A glutamine juts from one helix of the target, just past a flat stretch made of two glycines and an alanine. Around it lie methionines and other greasy side chains, with charged residues toward the edges. The protein is an Hpt domain-containing protein from Vibrio, and this sequence may be just one domain of it.

The target: MTRFLKLITIYLFLINNKRCSTYMNSDSSLHTQWLTHFPADMQHHMAKVYLETMTEDLEALKEHLHEPKHLLQTVHKIKGGLAQIGLERIHQSALLTEQLGRSDSPLYQTALEKLITDLELSVNDVHHWVAQHT

The starting design, an 85-residue minibinder: MTKKELVDKVVAEASAKLEEARKAKGVKDSSVSLSYVPESEDVILLKFIYRNGKKTYELIFQIDTDDIESLMNRMLKYMYAVIEA

Here is the predicted structure of the unmutated complex.
């Protein structure tokens, strides 16, 4: 079985002699590095969208812990969102969790717990990033 | 409804929403477009382009057509952020 592990590359192109040249956020959190791929004037907005959507997803995961079909649908949606912004480590964790859930693996619960932990850490790191850049 | 018809409908609805957002922002001579090509039986490549007169922003999404409506609603939030920035 081959799954699509394609990272969507987000390209921001400047036209009319402007370059994407801002001070990079040098705080070395792996969970906020993806923001540096956007122009500085957009980074705050992208971070807020991530916080809104991922907080909703985390609440949905916890709400559906005893509903296997809805739980798997939520994991699938989380995987799709992570792929779009290039959070590679957590995307791989979500992909594995989805695969284990679809195959009814005894490892599904362990993978799901790790995914939730990783997502919560990422949300906390993005919250911290927003506080530092407000 | 066929899968292609559903994808066409979802993309068309998203395009209309993005045009409404562009108009509400009111930037002179701005434009937005949303288009896609099939990459495989179950995957599309979605291309978003926004121009505000100074910059052109391009986002490319690889979207699994399984649950296309939910995934598109999520992607719209990022696309709105580009227009409103």
């Amino acid at each position: 079985m081959t799954r699509f592990l394609k990272l969507i590359t987000i390209y921001l192109f400047l036209i009319n002699n402007k370059r994407c040249s801002t001070y990079m956020n040098s705080d070395s959190s792996l969970h906020t590095q993806w923001l540096t791929h956007f122009p500085a004037d957009m980074q705050h907005h992208m971070a807020k969208v991530y916080l809104e959507t991922m907080t909703e997803d985390l609440e949905a995961l916890k709400e559906h812990l005893h509903e296997p079909k809805h739980l798997l649908q939520t994991v699938h949606k989380i995987k799709g969102g992570l792929a779009q912004i290039g959070l590679e480590r957590i995307h791989q964790s979500a992909l594995l969790t989805e695969q284990l859930g679809r195959s009814d693996s005894p490892l599904y619960q362990t993978a799901l717990e790790k995914l939730i932990t990783d997502l919560e850490l990422s949300v906390n790191d993005v919250h911290h990033w927003v506080a530092q850049h407000t | 409804m066929t899968k292609k018809e559903l994808v066409d409908k979802v993309v068309a609805e998203a395009s209309a929403k993005l045009e409404e957002a562009r108009k509400a922002k009111g930037v002179k001579d701005s434009s937005v477009s949303l288009s896609y090509v099939p990459e495989s039986e179950d995957v599309i490549l979605l291309k978003f382009i926004y121009r505000n007169g100074k910059k052109t922003y391009e986002l490319i999404f690889q979207i699994d057509t399984d649950d296309i409506e939910s995934l598109m609603n999520r992607m719209l939030k990022y696309m709105y952020a580009v227009i409103e920035a």

A script chose the changes, applying each set to the best design so far. Every structure here, and every verdict on whether binding rose, fell or held, was computed rather than measured.

## E58D in the third strand

The E58D form of the binder was predicted to grip the target far more tightly, and it became the best design so far. The starting design could not be placed reliably on the target, whereas this variant could. Yet the binder's D58, one methylene shorter than the glutamate, made no lasting contact with the target, so the contacts do not explain the gain.

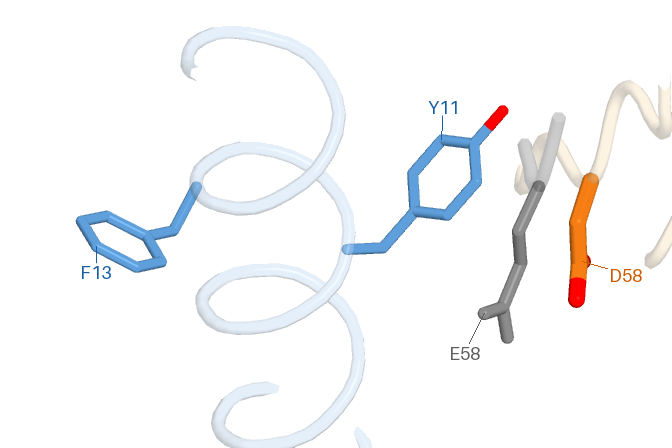
E58D near the target's Y11 and F13, with the old side chain in gray, the new one in orange and target residues in blue. Throughout, dashed lines are the polar contacts of just the one model drawn; the discussion ignores those that don't recur across predictions.

## L45P+L59I+M75I across strands and helix

The modelled interface after L45P+L59I+M75I was plausibly more stable, and all three changes were kept. Binder position 45 had no steady contact before or after. Position 59 moved from the target's M42 to its F38 and P39, while position 75 stayed against the target's Q84.

Elsewhere, the binder's Y57 gained the target's P39 and its A85 gained M42. Its I63 left Q84, and its R74 lost a hydrogen bond to T53. A better fit around that hydrophobic patch may have helped, but no single change can take the credit.

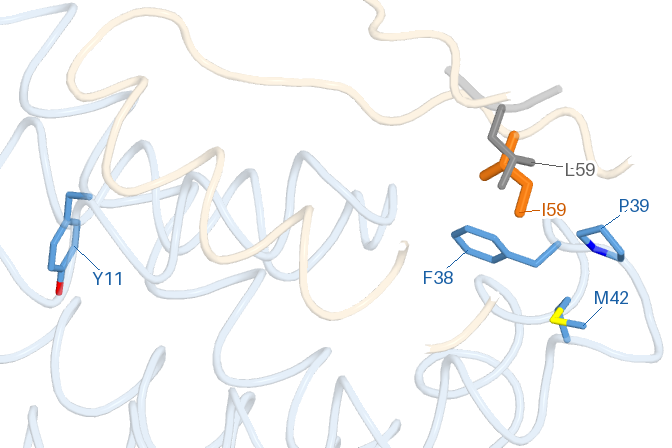
L59I with the target's Y11, F38, P39 and M42.

## Y57S in the third strand

By prediction, Y57S may render the binder far less potent at binding than the best design so far, and it was dropped. The tyrosine had rested against the target's P39, D41 and M42 and hydrogen-bonded to D41. With serine, no reliable binding arrangement emerged. Serine keeps a hydroxyl, but it probably cannot reach as far or cover the same surface.

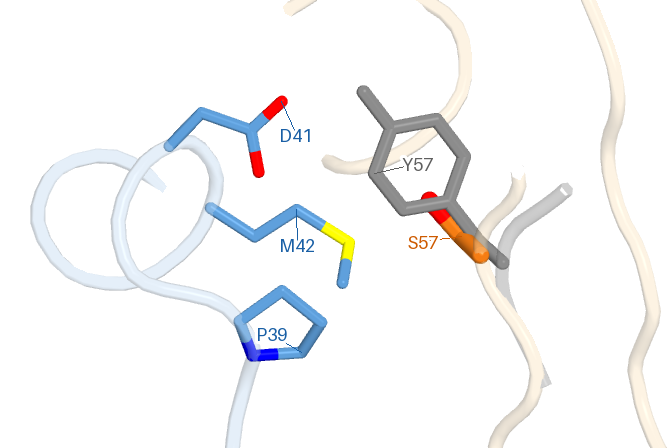
Y57S with the target's P39, D41 and M42.

## Y57F at the same position

The Y57F form was also predicted to hold the target far more weakly, and tyrosine stayed. Phenylalanine keeps the ring and lacks only the hydroxyl, yet the binder's placement again became uncertain. Together, the two variants suggest that this spot needs both a ring against the target's P39 and M42 and a hydrogen bond donor that reaches D41.

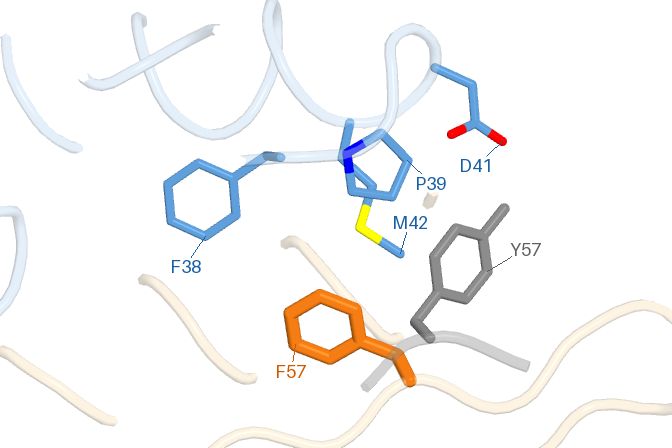
Y57F with the target's F38, P39, D41 and M42.

## I75A in the second helix

After I75A, the computed interface was plausibly more stable, and this variant became the best design so far. Isoleucine had pressed against the target's Q84, whereas alanine formed a backbone hydrogen bond with it. The binder's I63 and R74 also came into contact with Q84. The smaller side chain probably made room for the glutamine to settle in.

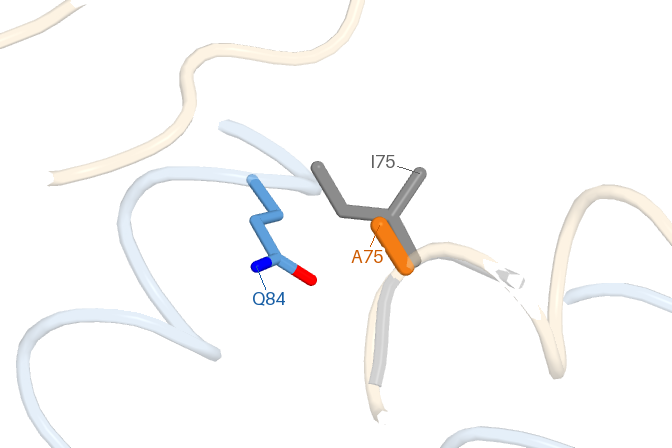
I75A with the target's Q84.

## I59L in the third strand

I59L was expected to leave the binder about equally potent, and it was not adopted. Leucine lay against the target's F38 and P39 just as isoleucine had, so either shape seems to suit this patch. Reversing it also suggests that L59I was not essential to the earlier triple change.

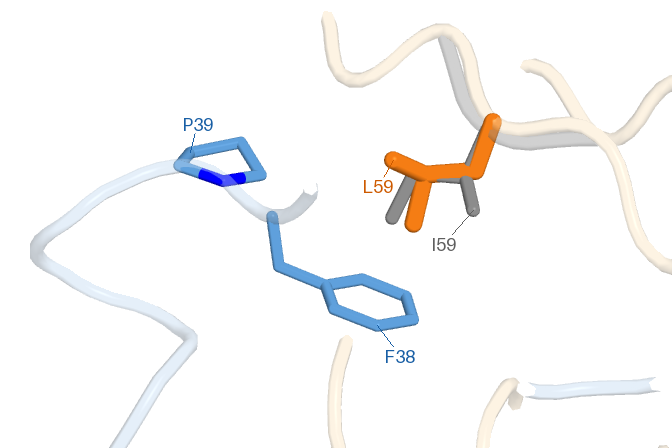
I59L with the target's F38 and P39.

## R74W in the second helix

The R74W form was predicted to grip far less tightly and was discarded. Arginine had made a salt bridge with the target's D57, hydrogen-bonded to T53 and leaned on Q84, despite sitting near the target's positive K77. Tryptophan touched the target's T53, M54, K77 and G81 and hydrogen-bonded to D57, but it could not form the salt bridge. The binder's D66 also lost its salt bridge to the target's R102. The new packing apparently did not make up for the lost charge pairs.

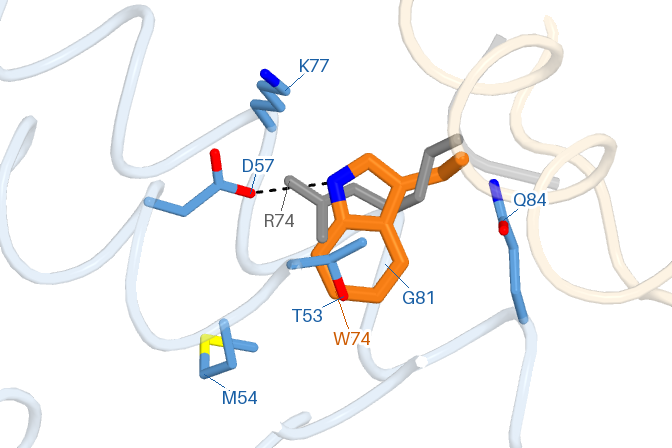
R74W with the target's T53, M54, D57, K77, G81 and Q84.

## Q62N in the third strand

The modelled interface with Q62N was plausibly as stable as before, so glutamine stayed. Both amides only grazed the target's G80, A83 and Q84. The binder's R74 shifted from Q84 to G81 and its K77 lost a salt bridge to the target's E56, with no clear net effect.

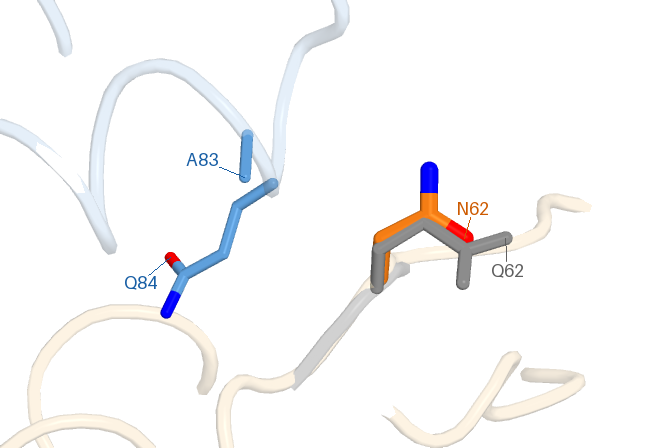
Q62N with the target's A83 and Q84.

## F61V next door

F61V may make the binder less potent, according to the prediction, and it was not kept. Phenylalanine had only brushed the target's F38 and Q84. Valine made firmer contact with Q84, and the binder's A81 reached the target's H45. These added contacts do not explain the decline, though the ring may have been supporting the binder's own fold.

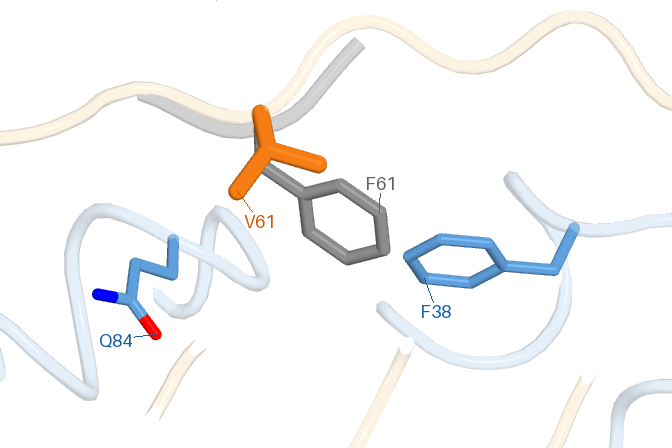
F61V with the target's F38 and Q84.

## F61H+A75D+K77M in strand and helix

The F61H+A75D+K77M form was predicted to bind far more weakly and was set aside. It had no dependable position on the target. The changes put a polar ring at binder position 61, placed a charge where alanine had met the target's Q84, and removed the lysine that paired with the target's E56. Any of these could have contributed.

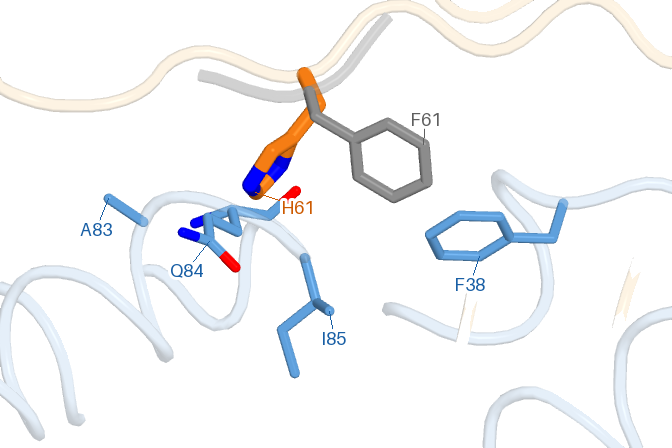
F61H, laid onto the earlier design's pose, with the target's F38, A83, Q84 and I85.

## D67E in a loop

With D67E, the computed interface was about as stable as before, and the change was not carried forward. The longer glutamate rested on the target's H76, which aspartate had only skimmed. A little extra contact at this edge seemed to count for little.

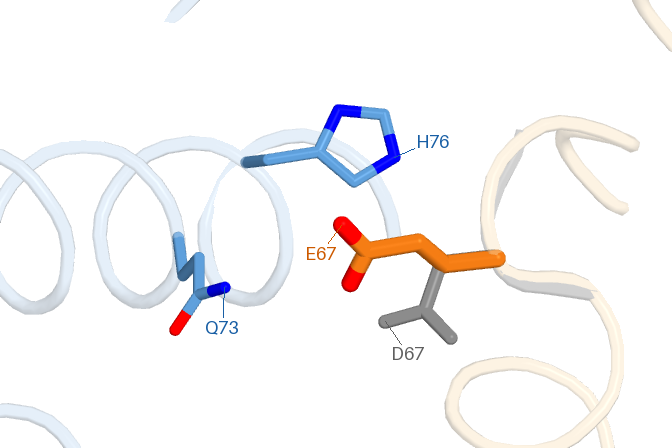
D67E with the target's Q73 and H76.

## Y78I in the second helix

Y78I was expected to leave the binder far less potent, and it was rejected. Tyrosine had lain across the target's M46, V49 and I85, but with isoleucine the complex could not be modelled with confidence. Being hydrophobic was apparently not enough, and the patch probably needs the ring's length and breadth.

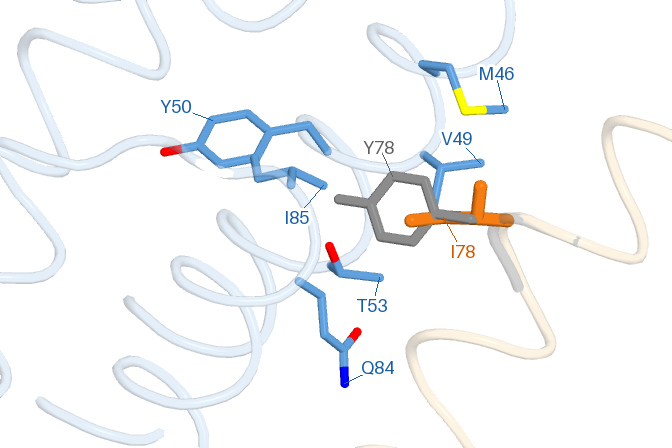
Y78I, laid onto the earlier design's pose, with the target's M46, V49, Y50, T53, Q84 and I85.

## R74Y+K77V+Y78E along the helix

The R74Y+K77V+Y78E form was predicted to hold on far less tightly and went no further. No trustworthy placement was found. The binder gave up the positive charges that paired with the target's D57 and E56, and an acid replaced the ring facing M46, V49 and I85. All three changes look unfavorable, but their shares cannot be separated.

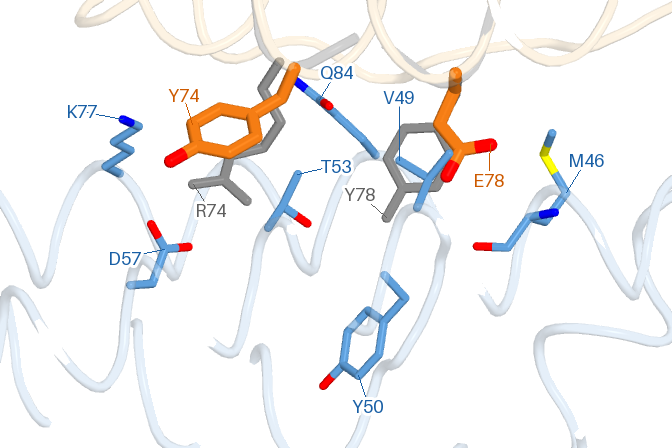
R74Y and Y78E, laid onto the earlier design's pose, with the target's M46, V49, Y50, T53, D57, K77 and Q84.

## K77E on its own

The modelled interface after the binder's K77E change was plausibly far less stable, so lysine stayed. Its salt bridge to the target's E56 gave way to faint contact with V49 and T53, although the binder's R74 gained packing against T53. The Q62N variant had lost the same bridge at no clear cost, so the larger problem was probably a negative charge near the target's E56 and D57.

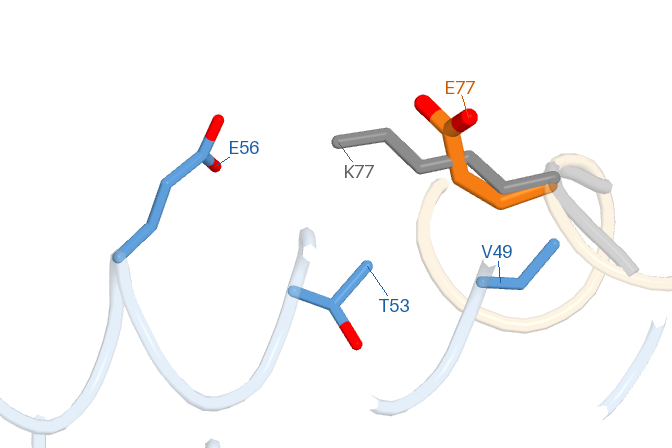
The binder's K77E with the target's V49, T53 and E56.

## I63Y+R74S+V82M in strand and helix

I63Y+R74S+V82M may render the binder far less potent, by prediction, and none of the changes was kept. The binder's position was left unresolved. Larger side chains replaced the isoleucine against the target's Q84 and the valine against M42, while serine removed the charge that paired with D57. Crowding, the lost salt bridge or both could be responsible.

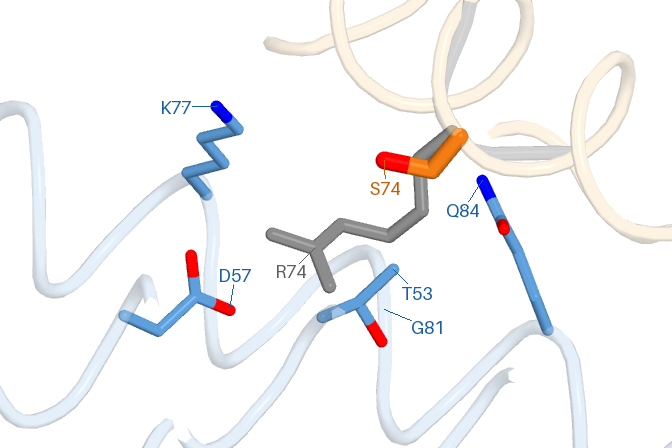
R74S, laid onto the earlier design's pose, with the target's T53, D57, K77, G81 and Q84.

## D58E in the third strand

The D58E form was predicted to grip just about as tightly, and aspartate stayed. Neither residue made steady contact with the target. This reversed the first change without undoing its large gain, which suggests that the improved design no longer depended on aspartate here.

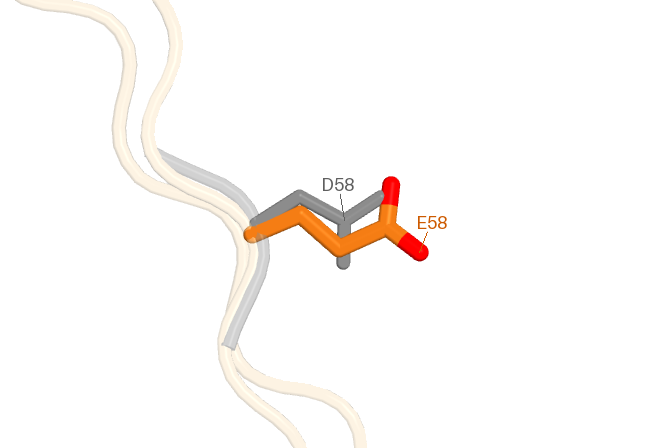
D58E, with no target residue close enough to be drawn.

## What the target wants

The best design overall came from the I75A variant and differed from the start by L45P+E58D+L59I+M75A. It was predicted to bind far better than the starting design, with a confidently modelled interface.

Its sequence: MTKKELVDKVVAEASAKLEEARKAKGVKDSSVSLSYVPESEDVIPLKFIYRNGKKTYDIIFQIDTDDIESLMNRALKYMYAVIEA

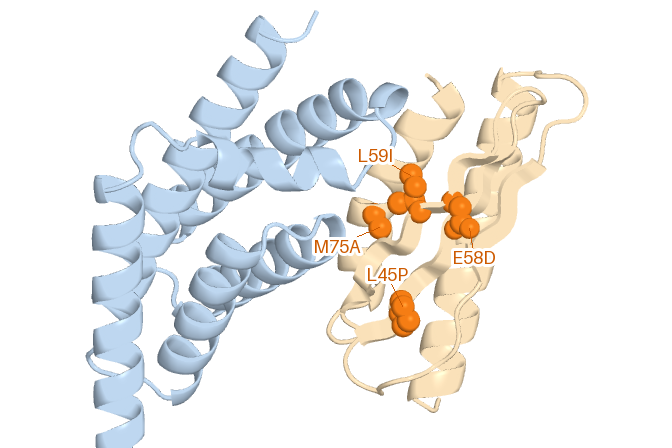
The final complex, with the target in pale blue, the binder in pale orange and the side chains that differ from the start as orange spheres.

The predictions favor two tyrosines on the binder: Y57 against the target's P39 and M42, with a hydrogen bond to D41, and Y78 across M46, V49 and I85. Isoleucine or leucine at binder position 59 covers the target's F38 and P39, and V82 and A85 meet its M42. At the target's Q84, a small alanine at binder position 75 is favored, with I63 and L71 alongside.

Charge should complement the target, with the binder's R74 and K77 facing the acidic D57 and E56. The final model also paired the binder's K55, D64 and D66 with the target's D41, K79 and R102, respectively, though those binder positions were never varied.

Conservative swaps at binder positions 62 and 67 made little predicted difference. The predictions argue against trimming either tyrosine, shrinking F61 to valine, trading R74 for a bulky neutral ring or putting an acid at binder position 77.